# Side-chain replacements in a minibinder against a hydrogenase maturation protease

The target is a hydrogenase maturation protease from Chromatiaceae, possibly a single domain of it.

Target sequence: MNIGQATVESAQQQQEQQTEARPLRALVIGYGSPIRGDDALGPLVADRLQEHFGKQPQLSAQPRAQTETPTGAVEVQARHILTAELVDDLARTERVIFVDAAIDTPPGQVRRRRLSPDRTALSTMAHFHDPRELLAWCEALYQRAPEAWLVSGGGAEWGYACYALSETAQQALEPMIAEVMSLIDPT

Starting design: SYEGIDVRTAAGRKRLIRLIAEEMIELYEEYQRRIAASGGREADALDAAFHREARRLRIRRYLEVQAQ

The two are predicted to dock like this:
């Protein structure tokens, strides 16, 4: 009997299963277009949170980073768009925090709100799926959904091929980070 | 292809999710190419057209899932 080889194959298979099914206490998803001015707020908050946890940003277009905290695993993603692939991440998550820029939030202000599943929801900035739509998919496919929050920053500039945040949006960045941090570790 | 996916299984759910994501990314990239070709002049109209088309596809997929 080859105990060494069988043990290696078992451990590798267990590690792969744990990685694919690993539960998350919190998932932060910052999303928005990098070429539409202040619509970049969401991904920038996500990038700053990854730096806060001491992780280097991923080199992909939709990078992700995962960090252990005293109360459980936290994952941070920066994305341009919301895709259906996120439904699998939502299914393994206790609390999800979506972070975006919103036209209907006063410029420079930060708002947070609880989200509920809604399969017909449309975002005012069209990022493929609305977070509420993804939550509805999660319920339809997995019969559960995470507790969901949206943190929005008010932008002032949304023009095509605008690659920089306005000064107004830059002022919202740190308050948005603080709001997301309080949702990750509510006390 | 969407046909033949059984969402009652974990493998079927993952396959469906990936198909939808691939369809949306391909559609998004096509519209981004059209926006760039216009020099940004039609960006708002093309964004609106993309989201209308993408939404119709996603609603169709959602209803097909509910029928299972």
């Amino acid at each position: 009997m080859n105990i060494g080889q069988a043990t290696v194959e078992s451990a590798q298979q267990q590690q792969e299963q744990q990685t694919e099914a690993r539960p998350l206490r919190a998932l932060v998803i910052g999303y928005g277009s990098p070429i539409r001015g202040d619509d970049a707020l969401g991904p920038l908050v996500a990038d700053r949170l990854q730096e806060h946890f001491g992780k280097q940003p991923q080199l992909s277009a939709q990078p992700r980073a995962q960090t252990e905290t005293p109360t459980g695993a936290v994952e941070v993603q920066a994305r341009h768009i919301l895709t259906a692939e996120l439904v699998d991440d939502l299914a393994r998550t206790e609390r999800v925090i979506f972070v975006d820029a919103a036209i209907d939030t006063p410029p420079g202000q930060v708002r947070r709100r609880r989200l509920s599943p809604d399969r017909t929801a449309l975002s005012t900035m069209a990022h493929f799926h609305d977070p509420r739509e993804l939550l509805a998919w999660c319920e339809a496919l997995y019969q559960r959904a995470p507790e969901a929050w949206l943190v929005s920053g008010g932008g002032a500039e949304w023009g095509y091929a605008c690659y920089a945040l306005s000064e107004t949006a830059q002022q919202a960045l740190e308050p948005m980070i603080a709001e997301v941090m309080s949702l990750i570790d509510p006390t | 292809s969407y046909e033949g996916i059984d969402v009652r299984t974990a493998a079927g759910r993952k396959r469906l999710i990936r198909l939808i994501a691939e369809e949306m990314i391909e559609l998004y990239e096509e519209y981004q190419r059209r926006i760039a070709a216009s020099g940004g002049r039609e960006a708002d109209a093309l964004d609106a057209a993309f989201h209308r088309e993408a939404r119709r596809l996603r609603i169709r997929r959602y209803l097909e899932v509910q029928a299972q």

The starting design is a 68-residue minibinder that lays two helices against the protease. All structures and binding effects here are computed, not measured, and may be mistaken.

On helix 1, binder I17 sits among target A84, E85, V87 and L141, while binder M24 and Y28 lean on target F128. Helix 2 makes salt bridges from D44 and D47 to target R36 and from R58 to target E133, and its far end covers target W137.

## Step 1: E29->R

With E29->R, the binder is predicted to bind about as strongly as the starting design. Neither side chain keeps a contact with the target, which probably explains why this helix 1 position tolerates a charge reversal. E29 stays.

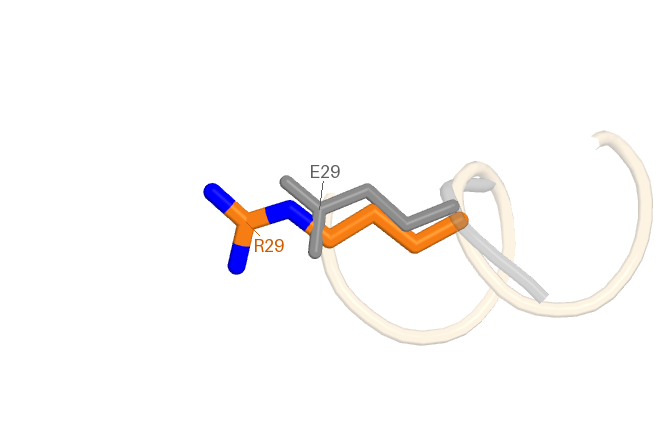
E29->R, with the old binder laid onto the new pose, the old side chain gray and the new one orange; target residues, otherwise blue, are too distant to draw. These views use one predicted model apiece and draw its polar contacts as dashes; only those that persist from model to model count as bonds in the text.

## Step 2: Y28->M

If Y28->M is applied, predicted binding stays flat. The tyrosine rests against target I81 and F128, but the variant cannot be placed reliably, so whether methionine takes over is unclear. Y28 stays.

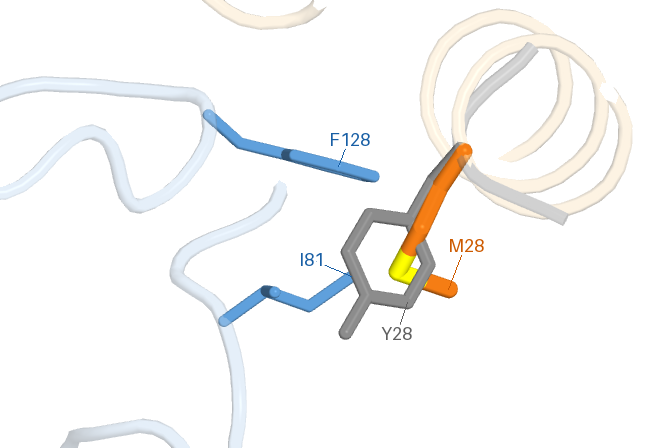
Y28->M laid onto the earlier design's pose, with target I81 and F128.

## Step 3: I25->W

Following I25->W, modelled binding is much as before. Isoleucine on helix 1 only grazes target T83 and F128, whereas the larger indole lies against I81 and T83. The added contact brings no evident benefit, and I25 stays.

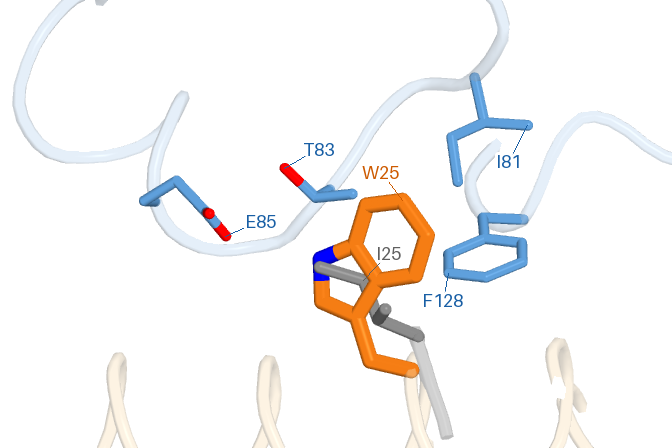
I25->W with target I81, T83, E85 and F128.

## Step 4: I25->L

I25->L also leaves predicted affinity level. Leucine, similarly sized and hydrophobic, just brushes target F128, so the position remains peripheral. The starting design is still the best design so far.

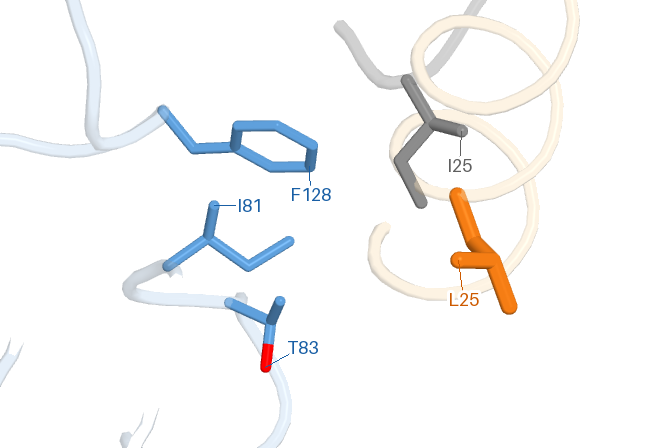
I25->L with target I81, T83 and F128.

## Step 5: M24->K and Q66->V

For M24->K with Q66->V, computed binding goes down. M24 lies against target F128, while Q66 on helix 2 hardly reaches target A140. Placing a positive charge at the methionine's contact may be costly, but the new pose is uncertain and the two effects cannot be separated. Neither replacement is kept.

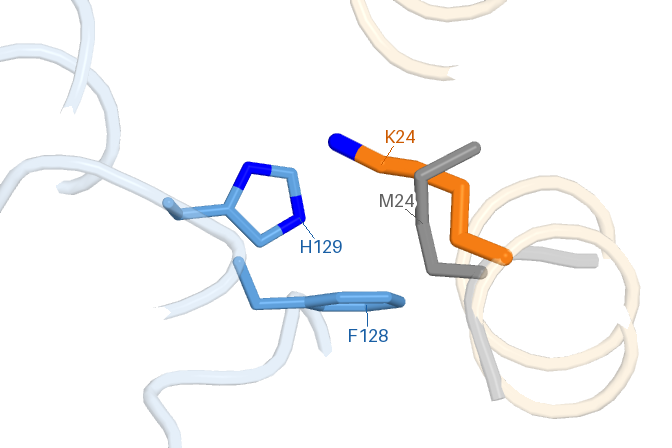
M24->K with target F128 and H129.

## Step 6: I17->Y

With I17->Y, affinity is expected to decrease. Isoleucine occupies the largely hydrophobic patch of target A84, E85, V87 and L141. A bulky ring with a polar hydroxyl may fit poorly there, though there is no dependable pose to check. I17 stays.

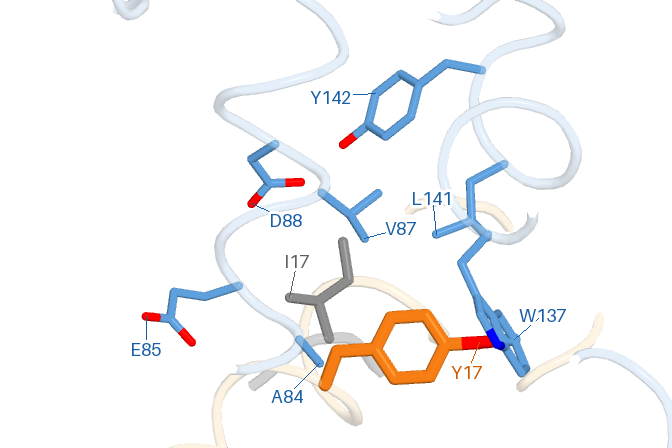
I17->Y with target A84, E85, V87, D88, W137, L141 and Y142.

## Step 7: Y62->F

The Y62->F variant is predicted to bind about as well as the best design so far. On helix 2, the tyrosine touches target R119, A136, W137 and A140. Its hydroxyl seems dispensable, although the phenylalanine's placement is unresolved. Y62 stays.

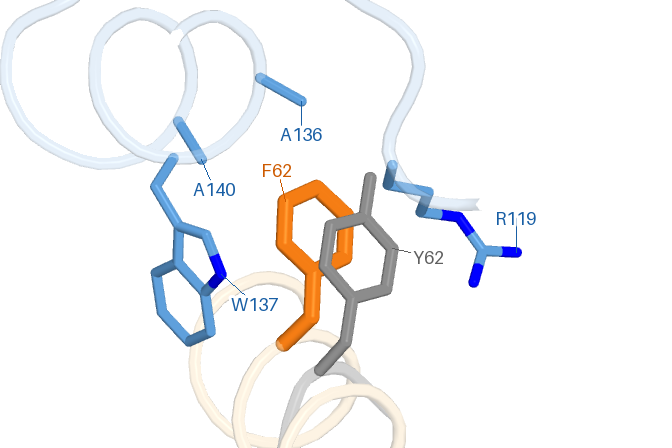
Y62->F with target R119, A136, W137 and A140.

## Step 8: I17->F

If I17->F is made, modelled binding holds steady. The ring keeps target A84 and L141 and trades E85 and V87 for F128 and W137. The binder shifts, its V7 leaving target L141 and its R58 losing a hydrogen bond to target H129. Gains and losses may cancel, and I17 stays.

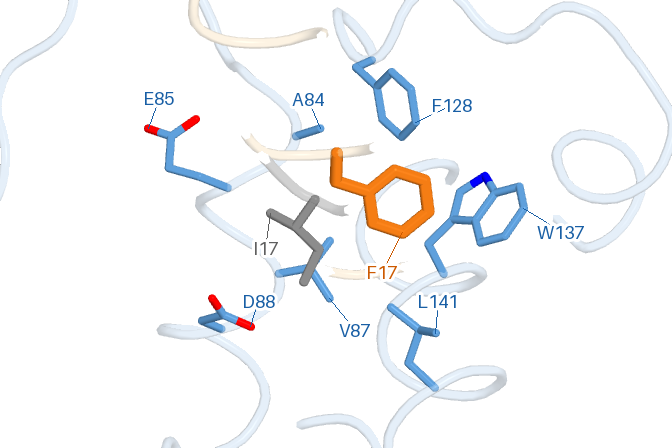
I17->F with target A84, E85, V87, D88, F128, W137 and L141.

## Step 9: L16->Q

After L16->Q, predicted binding is about the same. Leucine on helix 1 skims target W137 and L141, while glutamine makes no lasting contact. As the pose adjusts, the salt bridge to target D88 passes from binder K14 to R18, perhaps a compensating exchange. L16 stays.

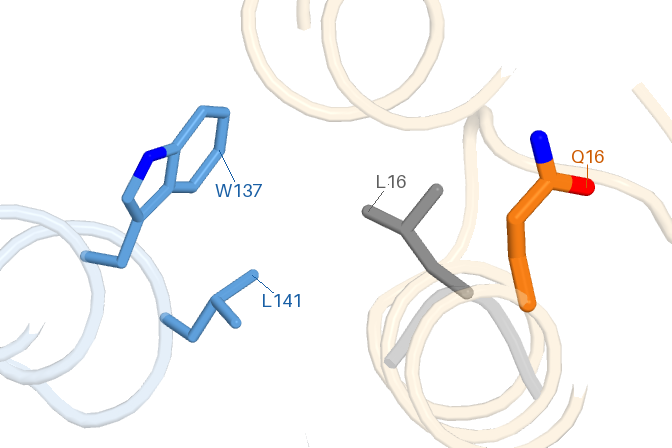
L16->Q with target W137 and L141.

## Step 10: K14->Y

K14->Y lowers predicted affinity. The helix 1 lysine forms a salt bridge with target D88 that neutral tyrosine cannot reproduce. That loss is a plausible cause, although the variant's geometry is uncertain. K14 stays.

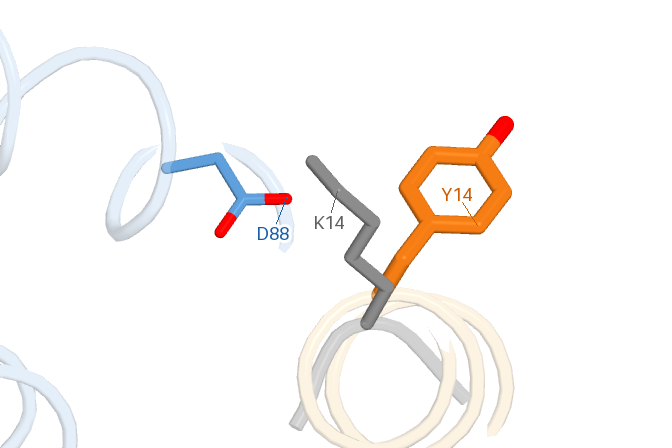
K14->Y with target D88.

## Step 11: M24->E

For M24->E, computed binding goes up. Methionine only leans on target F128. Glutamate keeps that contact and also hydrogen-bonds to target H129 and the backbone of A84, packing against both. Its carboxylate apparently satisfies polar partners that methionine leaves unused. E24 is carried forward.

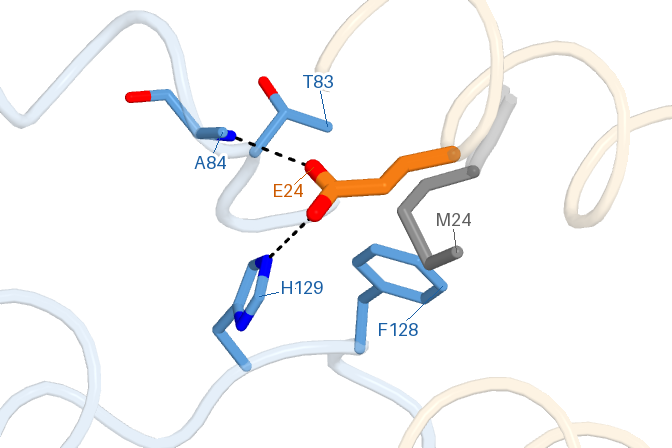
M24->E with target T83, A84, F128 and H129.

## Step 12: I25->R

With I25->R on the E24 design, affinity is expected to stay put. A glancing contact with target T83 gives way to a salt bridge with target E85. The cost of stripping water from the charges may offset their attraction. I25 stays.

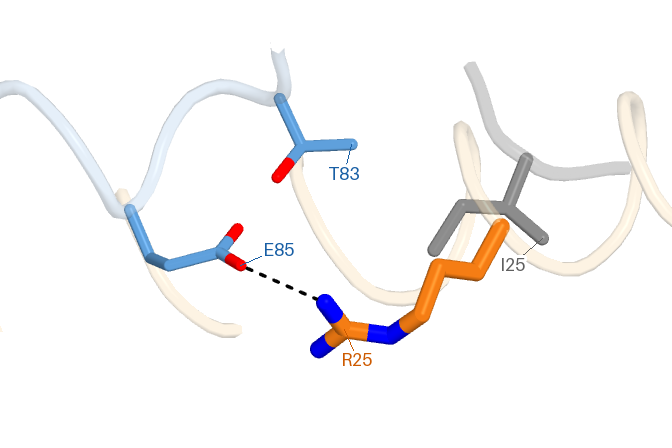
I25->R with target T83 and E85.

## Step 13: I17->L

The I17->L variant is predicted to bind far more strongly than the best design so far. Leucine keeps target A84, V87 and L141 and exchanges E85 and Y142 for D88 and W137. Elsewhere, binder Y28 gains a hydrogen bond to target H80, and binder L57 meets target F128.

Leucine branches farther from the backbone than isoleucine, which may fit this patch better and generally suits a helix. L17 is carried forward with E24.

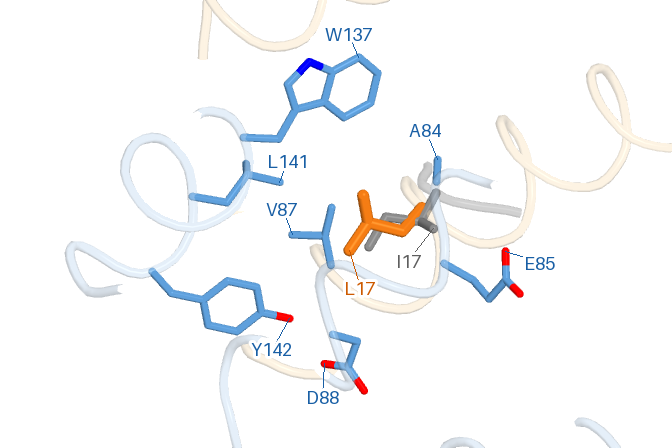
I17->L with target A84, E85, V87, D88, W137, L141 and Y142.

## Step 14: D44->E

If D44->E is applied, predicted binding stays flat. In the best design so far, D44 has no stable target contact, while the longer glutamate reaches target Y160. However, the binder moves, its I35 leaving Y160 and its D47 losing the salt bridge to target R36. The trade looks even, and D44 stays.

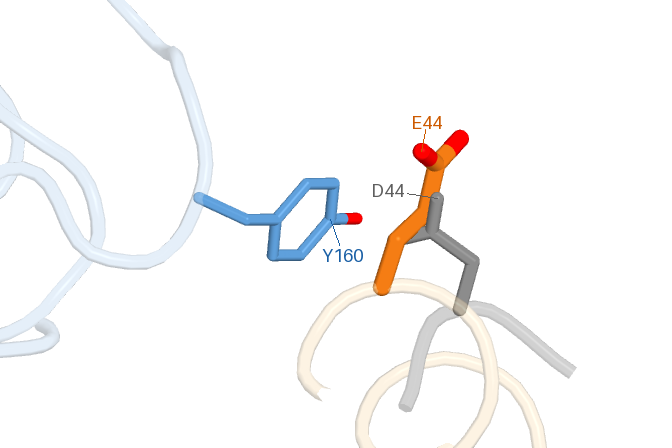
D44->E with target Y160.

## Step 15: L17->I and D47->E

Following L17->I and D47->E, modelled binding is far weaker. Isoleucine touches only target A84 and E85, giving up V87, D88, W137 and L141, while binder E47 preserves the bridge to target R36. Step 13 points to the loss of leucine as the likely cause, though E47 may contribute. Neither is kept.

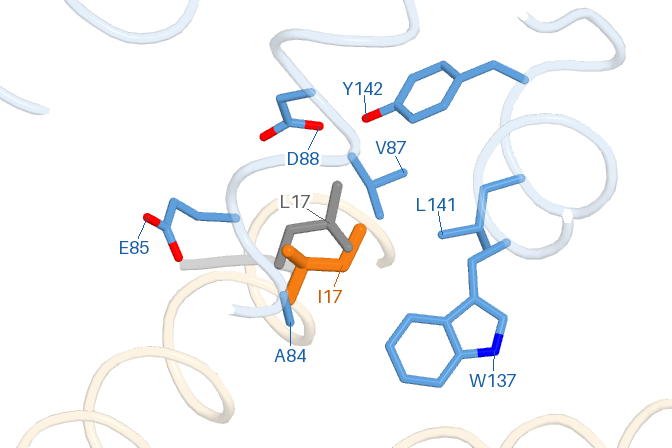
L17->I with target A84, E85, V87, D88, W137, L141 and Y142.

## Step 16: L17->R and A54->W

L17->R with A54->W sends predicted affinity sharply down. Arginine pairs with target D88 and hydrogen-bonds to Y142, but abandons A84, W137 and L141. On helix 2, tryptophan extends alanine's contact with target F128 to H127 and H129, and the binder is displaced. Lost hydrophobic packing, added bulk or both could be responsible. Both replacements are dropped.

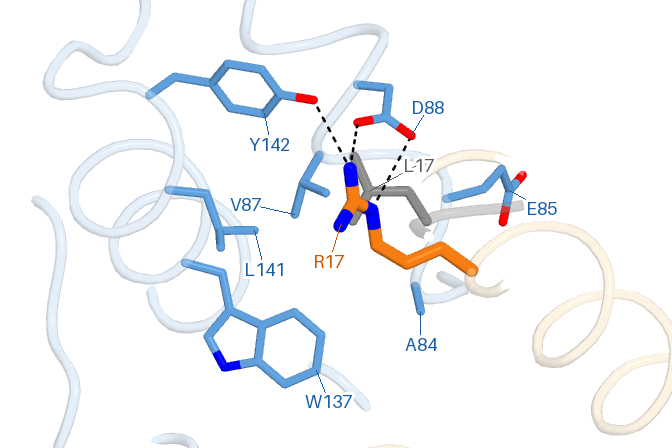
L17->R with target A84, E85, V87, D88, W137, L141 and Y142.

## Step 17: E24->F

For E24->F, computed binding falls steeply. The ring lies on target I81 and T83 but cannot make glutamate's hydrogen bonds to H129 and the A84 backbone. The pose changes, and binder L17 and I20 come off target W137. Hydrophobic contact seems a poor substitute for those bonds, and E24 stays.

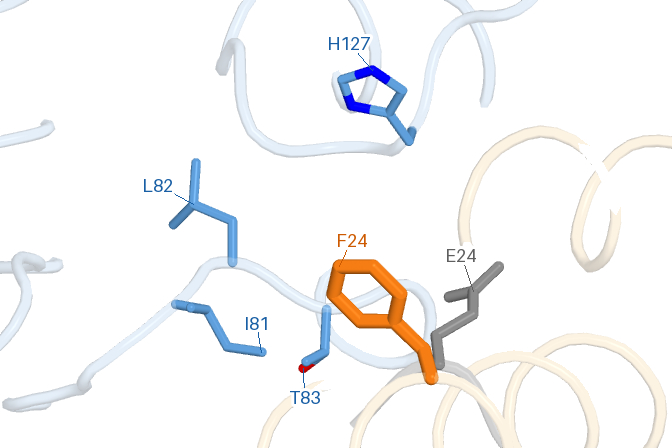
E24->F, with the old binder laid onto the new pose, beside target I81, L82, T83 and H127.

## Step 18: L16->F and Y28->R

With L16->F and Y28->R, affinity is expected to increase. F16 brushes target L141, where leucine has no persistent contact. R28 keeps tyrosine's packing against target I81 but loses its contacts with H80.

The binder resettles: its H51 meets target H129, R58 meets target W137 and Y62 meets target L141, while its L17 and I20 leave W137. The local contacts do not explain the gain, which may come from this repositioning. Neither replacement can be credited alone, and both are carried forward.

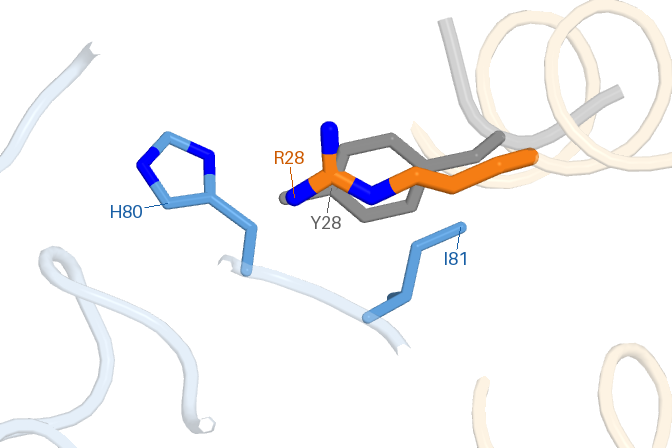
Y28->R with target H80 and I81.

## The resulting design

The overall best design carries L16->F, I17->L, M24->E and Y28->R. It is predicted to bind far more strongly than the start, with a confidently modelled interface.

Final sequence: SYEGIDVRTAAGRKRFLRLIAEEEIELREEYQRRIAASGGREADALDAAFHREARRLRIRRYLEVQAQ

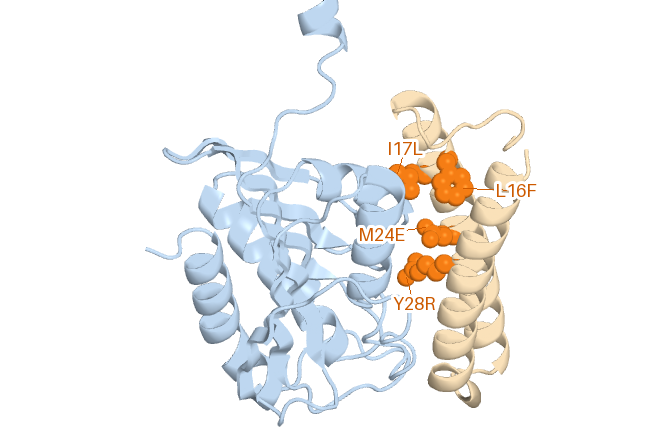
The whole final complex, target pale blue and binder pale orange, with side chains that differ from the start as orange spheres.

## What this target wants

The predictions favor leucine at binder position 17, against target A84, V87 and L141, and glutamate at 24, hydrogen-bonded to the target's A84 backbone. They prefer lysine to tyrosine at 14, near target acids (D88 initially, E20 finally), and favor F16 and R28 as a pair.

On helix 2, the favored model has acids at 44 and 47 facing target R36, arginines at 55 and 58 facing target E133, and an aromatic ring at 62 on target W137. These rest mainly on modelled contacts.

The predictions argue against isoleucine, aromatic rings and probably arginine at binder position 17, and against methionine, phenylalanine and possibly lysine at 24. Extra contact alone, whether a ring or a salt bridge at position 25, brings no predicted gain.